Mutating a minibinder against a bacterial response regulator domain

The target was a bacterial protein containing a response regulatory domain.

Target sequence: MASRSVRRKVLVVEDDEMLQELYRQLLEMLGYDSVVLGRAEEAIQALSTEAVDGVILDLVVPRETGLPVHEWIAQNRPELLRKTILASGDFTHPEIRSFTARHDVPKLVKPFGLADLSDILARLFGGPADPPGA

The starting minibinder, 80 residues long: HRRRRRRRRRRRRRRLRLTRRQFRIALRILRFLESKLRKYERIRRRGGDDDEETEEKIRRLRAYIEVFREFLEENREDGD

Co-folded model of the target and the binder:
């Protein structure tokens, strides 16, 4: 398959198995490859060893899951910060506010729909695959 | 006018651009979420326990179900 490397890959950190499946289906529908992981440690390992085009940090359990990954990205892969989306139902939570005060990252307010996810991914990546000539 | 609330109007316009496949996938996602919600509601009812994890899952499921229900309802109105 000559165009297999064309689909962008998005890493998602989400600890709820039901919501993990939601992310997999939404990203597949939108034309993205995905790696969906439930633990910060797994996500950091994946980011250390694999190329990904973007990251979604689902902050349902902010202290344990998403924020440690965000901090690691800021320190080790700062080029990904503009391609790292924070998803939260409460951006006023003290730990989330502390991080977003230090880093200007795209935000996705939960609950979100297909259009919300499609719009933010399109803005960050220009679409699910590189156009011809990339 | 009630129909011209910013939030509802914006969602209506965006959904007119989805494929039939995307609509059917959204419907399957909604049914999956609803099935999981019924499961957790039964667990809460039968256990009688103050289980914060179960309450959190119910709250999350209800929030996403509402989003997908509104999306599908609006597309059904314009499904011609």
């Amino acid at each position: 398959m000559a165009s297999r490397s064309v689909r962008r890959k998005v890493l998602v950190v989400e600890d709820d198995e039901m919501l993990q499946e939601l992310y997999r289906q939404l990203l597949e529908m939108l034309g993205y490859d995905s790696v969906v992981l439930g633990r910060a440690e797994e996500a950091i390992q994946a980011l250390s060893t694999e190329a990904v085009d973007g990251v979604i940090l689902d902050l349902v359990v902010p202290r344990e899951t998403g924020l440690p990954v965000h901090e690691w990205i800021a320190q080790n892969r700062p080029e990904l910060l503009r391609k790292t989306i924070l998803a939260s139902g409460d951006f006023t939570h003290p730990e989330i506010r502390s991080f977003t005060a230090r880093h200007d990252v795209p935000k996705l307010v939960k609950p979100f729909g297909l259009a919300d996810l499609s719009d933010i991914l399109a803005r960050l990546f220009g679409g699910p695959a590189d156009p011809p000539g990339a | 006018h009630r129909r011209r609330r910013r939030r509802r109007r914006r969602r209506r316009r965006r959904r007119l651009r989805l494929t039939r496949r995307q609509f059917r996938i959204a419907l399957r996602i909604l049914r999956f979420l609803e099935s999981k919600l019924r499961k957790y509601e039964r667990i809460r009812r039968r256990g009688g326990d103050d289980d914060e994890e179960t309450e959190e899952k119910i709250r999350r499921l209800r929030a996403y179900i509402e989003v997908f229900r509104e999306f599908l309802e609006e597309n059904r109105e314009d499904g011609d």

The site on the target comprised a helical stretch from Glu17 to Met29, the loop residues Asp16 and Lys110 to Gly113, and a second helical stretch from Leu114 to Asp119. The binder faced it mainly with its own helices 2 and 3. All structures and binding effects here were model predictions, and experiments might show something different.

Each candidate was made from the best design so far, called the reference, and compared with it. Mutations always refer to the binder.

1. R60F replaced a helix 3 arginine that formed a salt bridge with target Asp16 and touched target Val60. With this mutation, the modelled complex seemed about as tightly bound as the reference, which was kept. The phenylalanine found no lasting partner, and binder Val67 lost contact with target Pro111. The salt bridge was apparently dispensable.

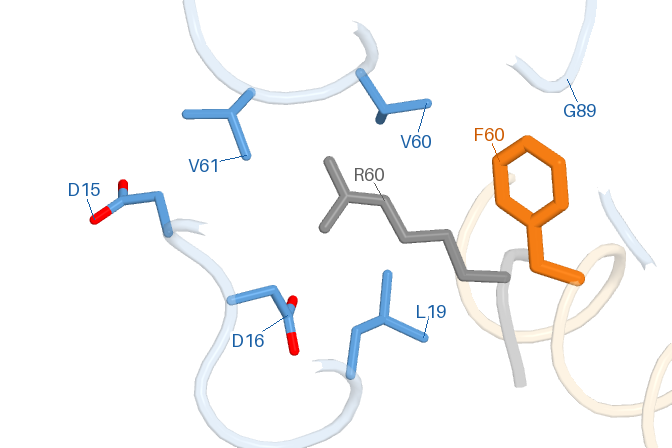
R60F near target Asp16, Leu19 and Val60, with the old side chain gray, the new one orange and target residues blue. Here and below, any dashes link polar atoms that lie close in one sampled model; a bond that most other predictions lack is treated as absent in the text.

2. Y64E changed a helix 3 tyrosine that lay against target Leu19, Leu22, Pro111 and Phe112. Our model estimated that it greatly diminished binding, and it was dropped. The binder could no longer be placed with confidence. Those target residues form a nonpolar patch, which probably suited an aromatic ring far better than a charge that is costly to bury.

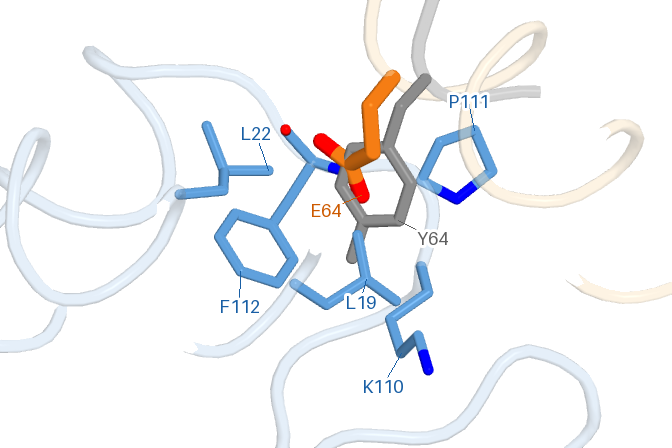
Y64E with target Leu19, Leu22, Pro111 and Phe112.

3. Q22E/L61A altered a helix 2 glutamine touching target Met29 and a helix 3 leucine touching target Met18. The predicted verdict was strongly stabilizing for binding, and this candidate became the reference. Both new residues kept those partners, while binder Arg60 gained packing against target Asp16 and Met18. The smaller alanine may have let helix 3 settle closer, though this pair alone could not show which mutation mattered.

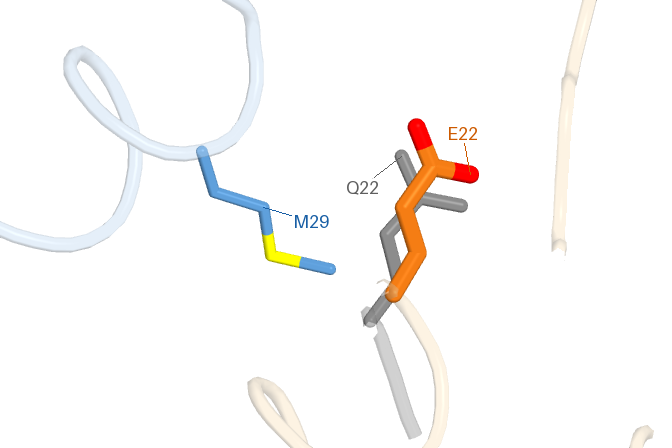
Q22E beside target Met29.

4. V67M lengthened a helix 3 side chain that rested on target Pro111. Predicted affinity stood below that of the reference, so valine stayed. The methionine reached target Phe112 as well, and binder Lys36 gained a salt bridge to target Glu17. However, binder Tyr64 lost Phe112, and binder Arg60 no longer packed against target Asp16. The longer chain may have crowded the tyrosine.

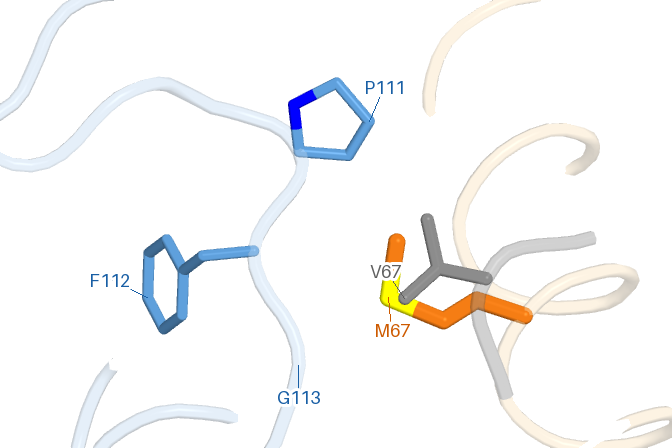
V67M with target Pro111, Phe112 and Gly113.

5. I29M/F32E changed two helix 2 residues: the isoleucine touched target Gln25 and Leu26, and the phenylalanine touched target Met18 and Glu21. Introducing the pair was predicted to lower binding, and it was set aside. The methionine kept the isoleucine's partners, while the glutamate traded the ring's packing for a hydrogen bond to target Gln25. Losing nonpolar cover and placing an acid near Glu21 could explain the decline, but the methionine may have contributed.

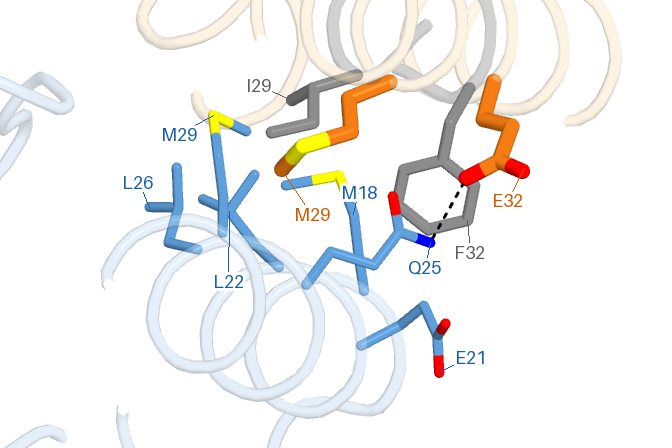
I29M/F32E with target Met18, Glu21, Gln25 and Leu26.

6. E77A removed a charge from a loop near the binder's C-terminus that had no consistent contact with the target. Computed binding by this candidate resembled that of the reference, and the mutation was not adopted. The alanine was equally uninvolved, as seemed reasonable for a position outside the interface.

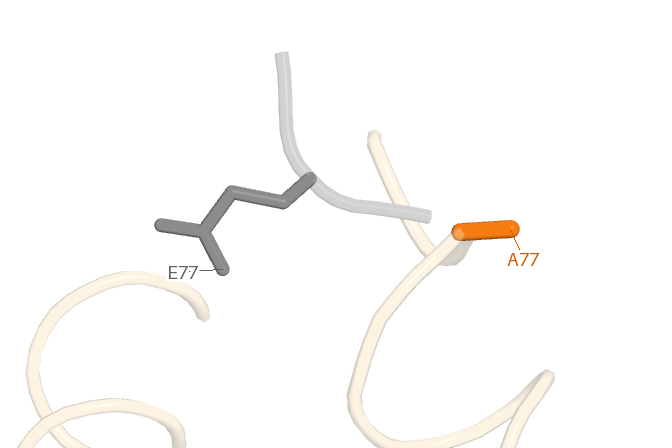
E77A, with the old binder laid onto the new pose and no target residue near enough to draw.

7. A63S added a hydroxyl to a helix 3 alanine that sat against target Pro111. With serine there, the modelled complex seemed just as tightly bound, and the reference stood. The proline contact persisted, suggesting that either small side chain could fit.

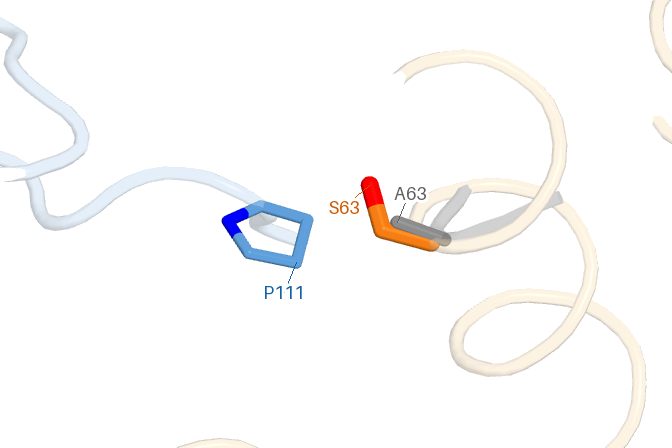
A63S beside target Pro111.

8. Y64A/F71N removed two helix 3 rings, the tyrosine on the patch around target Leu22 and Phe112, and a phenylalanine on target Leu114. Our model estimated that binding was sharply diminished, and neither mutation was kept. The alanine only grazed target Pro111, the asparagine had no regular partner, and binder Arg60 lost its packing on target Asp16, Met18 and Leu19. Uncovering the patch was a likely cause, although the two mutations were not separated.

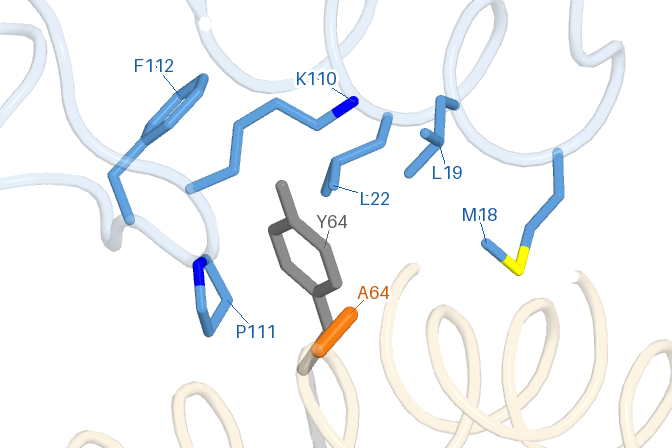
Y64A with target Leu19, Leu22, Pro111 and Phe112.

9. E22Q returned the helix 2 glutamate touching target Met29 to glutamine, leaving L61A in place. The predicted verdict was neutral for binding, so the reference retained its glutamate. The glutamine only brushed Met29. Since undoing Q22E cost little, the large gain in candidate 3 could be attributed mainly to L61A.

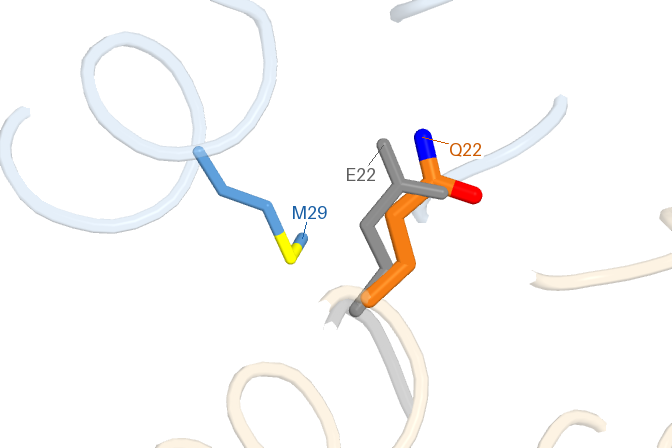
E22Q beside target Met29.

10. Y64S put a small polar residue in place of the tyrosine covering target Leu19, Leu22, Pro111 and Phe112. Predicted affinity fell far below that of the reference, and the candidate was discarded. The model found no reliable binding arrangement. Because serine is uncharged, this suggested that losing the ring was damaging even without burying a charge.

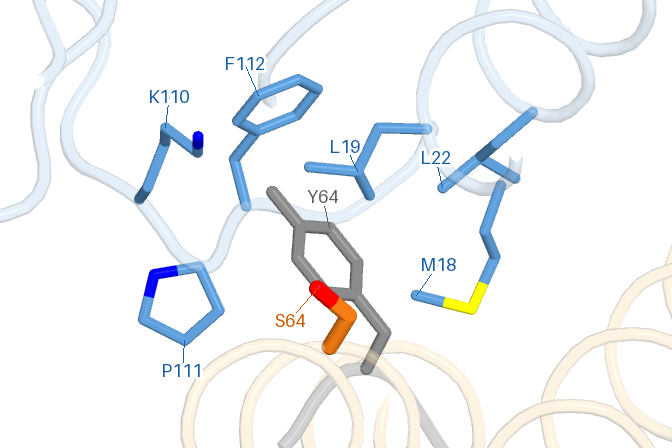
Y64S with target Leu19, Leu22, Pro111 and Phe112.

11. Y40R/Y64M replaced a helix 2 tyrosine that grazed target Met18, together with the helix 3 tyrosine on the nonpolar patch. Introducing both was predicted to lower binding greatly, and they were rejected. The arginine touched Met18 and formed a salt bridge with target Asp16, while the methionine kept the tyrosine's partners and added target Lys110. Yet the binder shifted. Among other changes, its Leu16 and Leu33 gained contacts, but its Ile25, Ile29 and Phe32 lost target Met29, Leu26 and Met18, respectively. A flexible chain may have seated the binder less well than a ring, or the arginine may have pulled it aside.

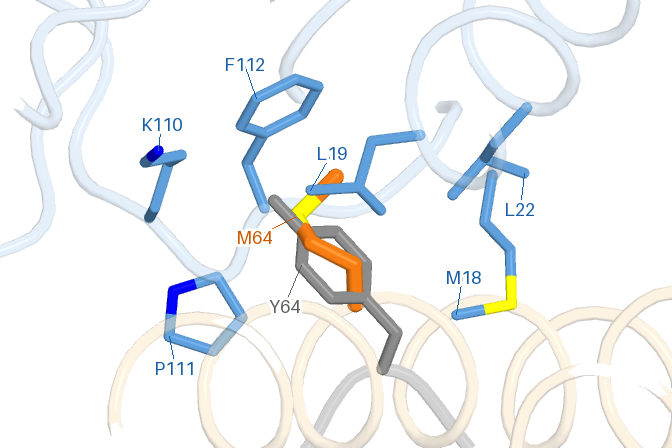
Y64M with target Leu19, Leu22, Lys110, Pro111 and Phe112.

12. I25Q made a helix 2 residue touching target Met29 polar. Computed binding by this candidate surpassed that of the reference, and it became the new reference, carrying Q22E/L61A with it. The glutamine still lay against Met29, and the binder's loop residue Leu16 gained contact with target Leu114. An amide might suit a partly exposed edge better than isoleucine, but the contacts did not clearly explain the gain.

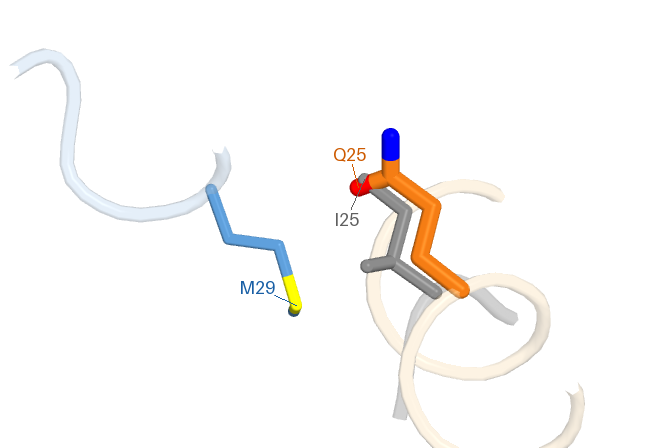
I25Q beside target Met29.

13. R12L exchanged a helix 1 arginine, which had no stable target contact, for leucine. With this mutation, the modelled complex seemed as tightly bound as before, and arginine was retained. The leucine also found no partner, so its nonpolar surface presumably had nothing to offer the interface.

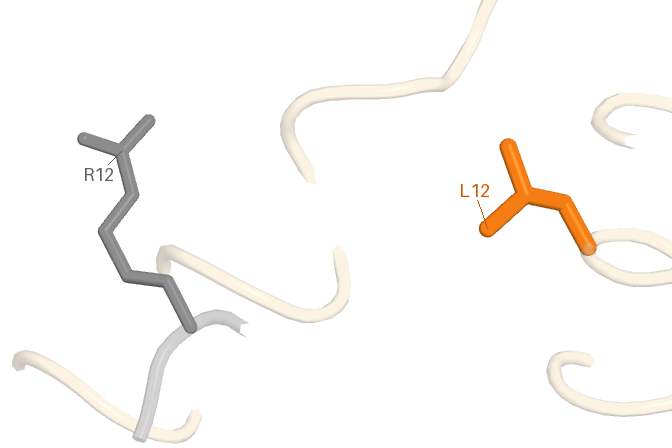
R12L, with the old binder laid onto the new pose and no target residue within drawing range.

14. E55K/R60Q changed two helix 3 residues: a glutamate without a steady partner, and the arginine that packed against target Asp16, Met18 and Leu19 and paired its charge with Asp16. Our model estimated that binding was essentially unchanged, so the reference remained. The lysine stayed clear of the target, while the glutamine hydrogen-bonded to Asp16 and kept the Met18 and Leu19 contacts. As with R60F, a positive charge at position 60 appeared optional.

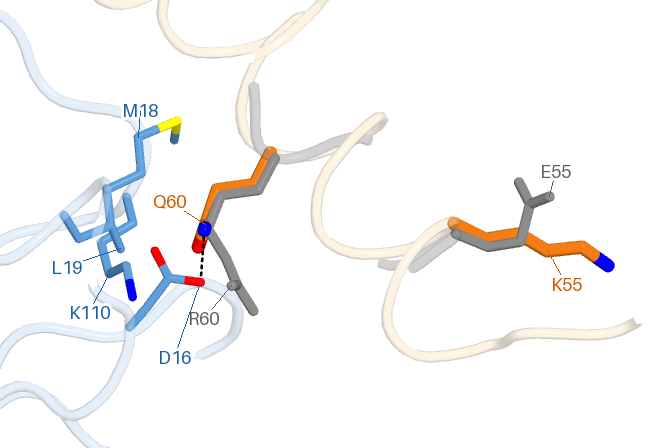
E55K/R60Q with target Asp16, Met18, Leu19 and Lys110.

15. F32M/F71E replaced the helix 2 ring on target Met18 and Glu21 and the helix 3 ring on target Leu114. The pair was judged neutral for predicted binding and was not carried forward. The methionine touched target Glu21 and Leu22. The glutamate lay against target Gly113 and Leu114 and hydrogen-bonded to the backbone of Leu114 and Ala115. Free backbone NH groups at the start of a helix often welcome a carboxylate, which may have compensated for the lost ring.

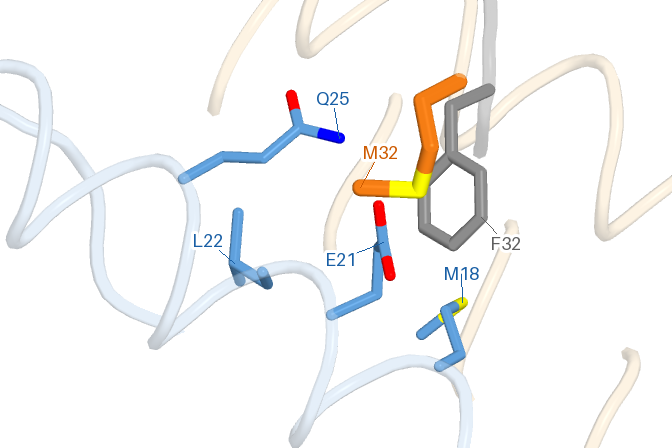
F32M with target Met18, Glu21, Leu22 and Gln25.

16. L33E placed an acid at a helix 2 position where leucine touched target Met18. Predicted affinity stood far below that of the reference, so leucine stayed. No dependable pose emerged. The charge probably disrupted nonpolar packing around Met18, and perhaps between the binder's own helices.

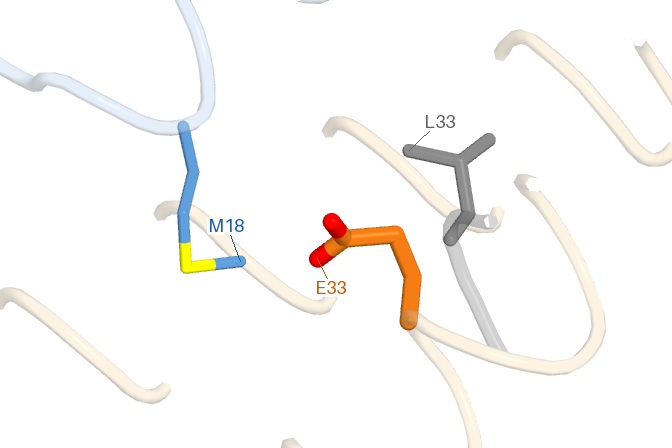
L33E beside target Met18.

17. K36P/R60Q changed a helix 2 lysine that touched target Met18 and formed a salt bridge with target Glu17, along with the arginine on target Asp16, Met18 and Leu19. Introducing the pair was predicted to lower binding substantially, and it was dropped. The proline kept Met18 but lost the salt bridge, while the glutamine made the same contacts as in candidate 14. Since R60Q was tolerated there, proline was the likelier cause, through the lost charge pair or its tendency to break helices.

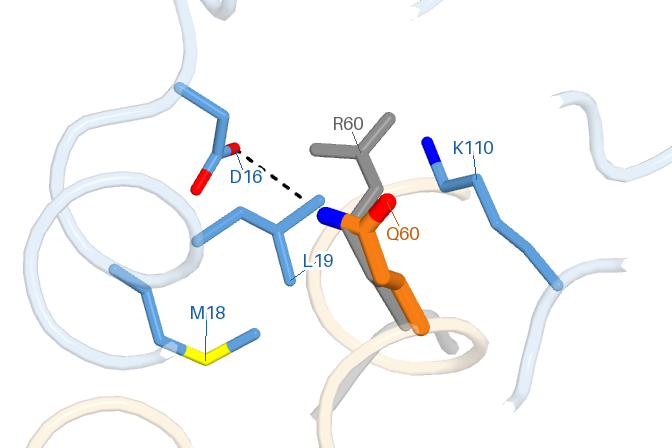
R60Q with target Asp16, Met18, Leu19 and Lys110.

18. F32Y/F68G added a hydroxyl to the helix 2 ring on target Met18 and Glu21 and removed a helix 3 ring touching target Leu22, Leu26 and Gly113. Computed binding resembled that of the reference, which was retained. The tyrosine preserved the phenylalanine's contacts, whereas the glycine made no lasting ones. The contacts did not explain why losing so large a side chain was tolerated.

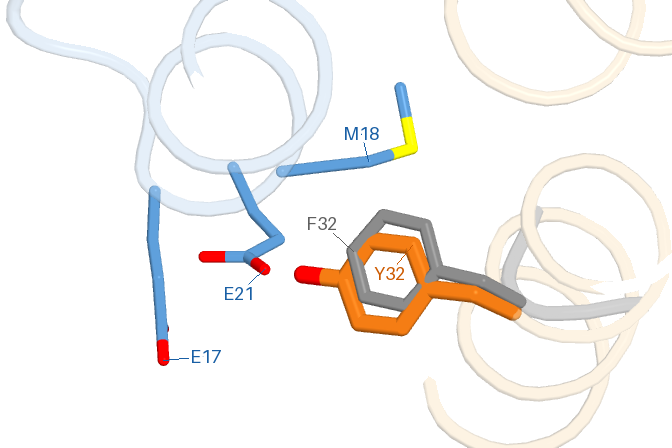
F32Y with target Glu17, Met18 and Glu21.

19. L27E put a charge on a helix 2 position with no regular target partner. With this mutation, the modelled complex seemed no more or less tightly bound, and the reference was unchanged. The glutamate likewise stayed off the interface, probably facing solvent.

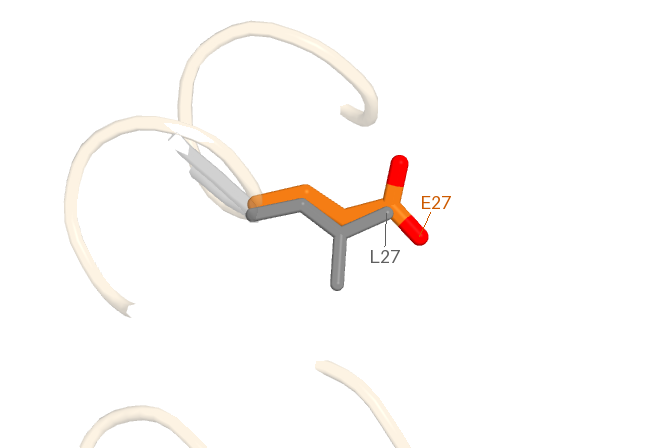
L27E, with no target residue close enough to be shown.

The best design overall was candidate 12, carrying Q22E/I25Q/L61A. It was predicted to bind far better than the starting design, and its interface was modelled with confidence.

Final sequence: HRRRRRRRRRRRRRRLRLTRREFRQALRILRFLESKLRKYERIRRRGGDDDEETEEKIRRARAYIEVFREFLEENREDGD

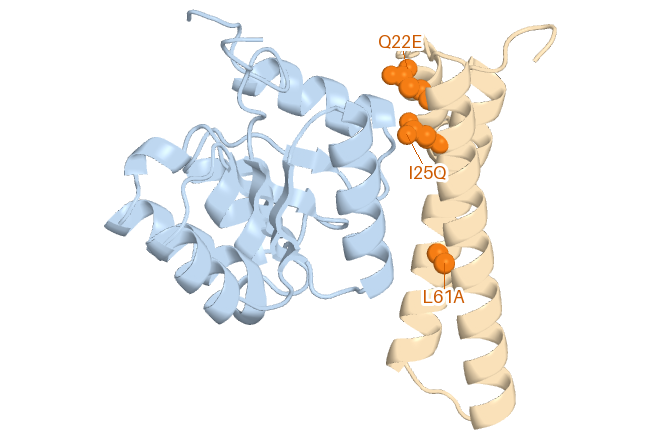
The final complex, with the target pale blue, the binder pale orange and side chains that differ from the start as orange spheres.

Above all, the predictions favored binder Tyr64 on the patch formed by target Leu19, Leu22, Pro111 and Phe112. Every candidate that replaced this ring fared much worse, though only glutamate and serine were tried alone. Beside it, compact Val67 was preferred to methionine, and position 63 accepted alanine or serine.

Around target Met18, the predictions favored nonpolar Leu33, a small alanine at binder position 61, and keeping Lys36 within reach of target Glu17. Binder position 32 tolerated methionine or tyrosine in paired mutations. Toward target Leu26 and Met29, the preferred design had binder Ile29 and Gln25. Binder positions 22 and 60 were more permissive, and the rings at 68 and 71 could each be replaced in particular pairs.

The predictions argued against small or charged residues at binder position 64, an acid at 33, extra length at 67 and, less certainly, an acid at 32 or proline at 36. Mutations away from the interface made little predicted difference.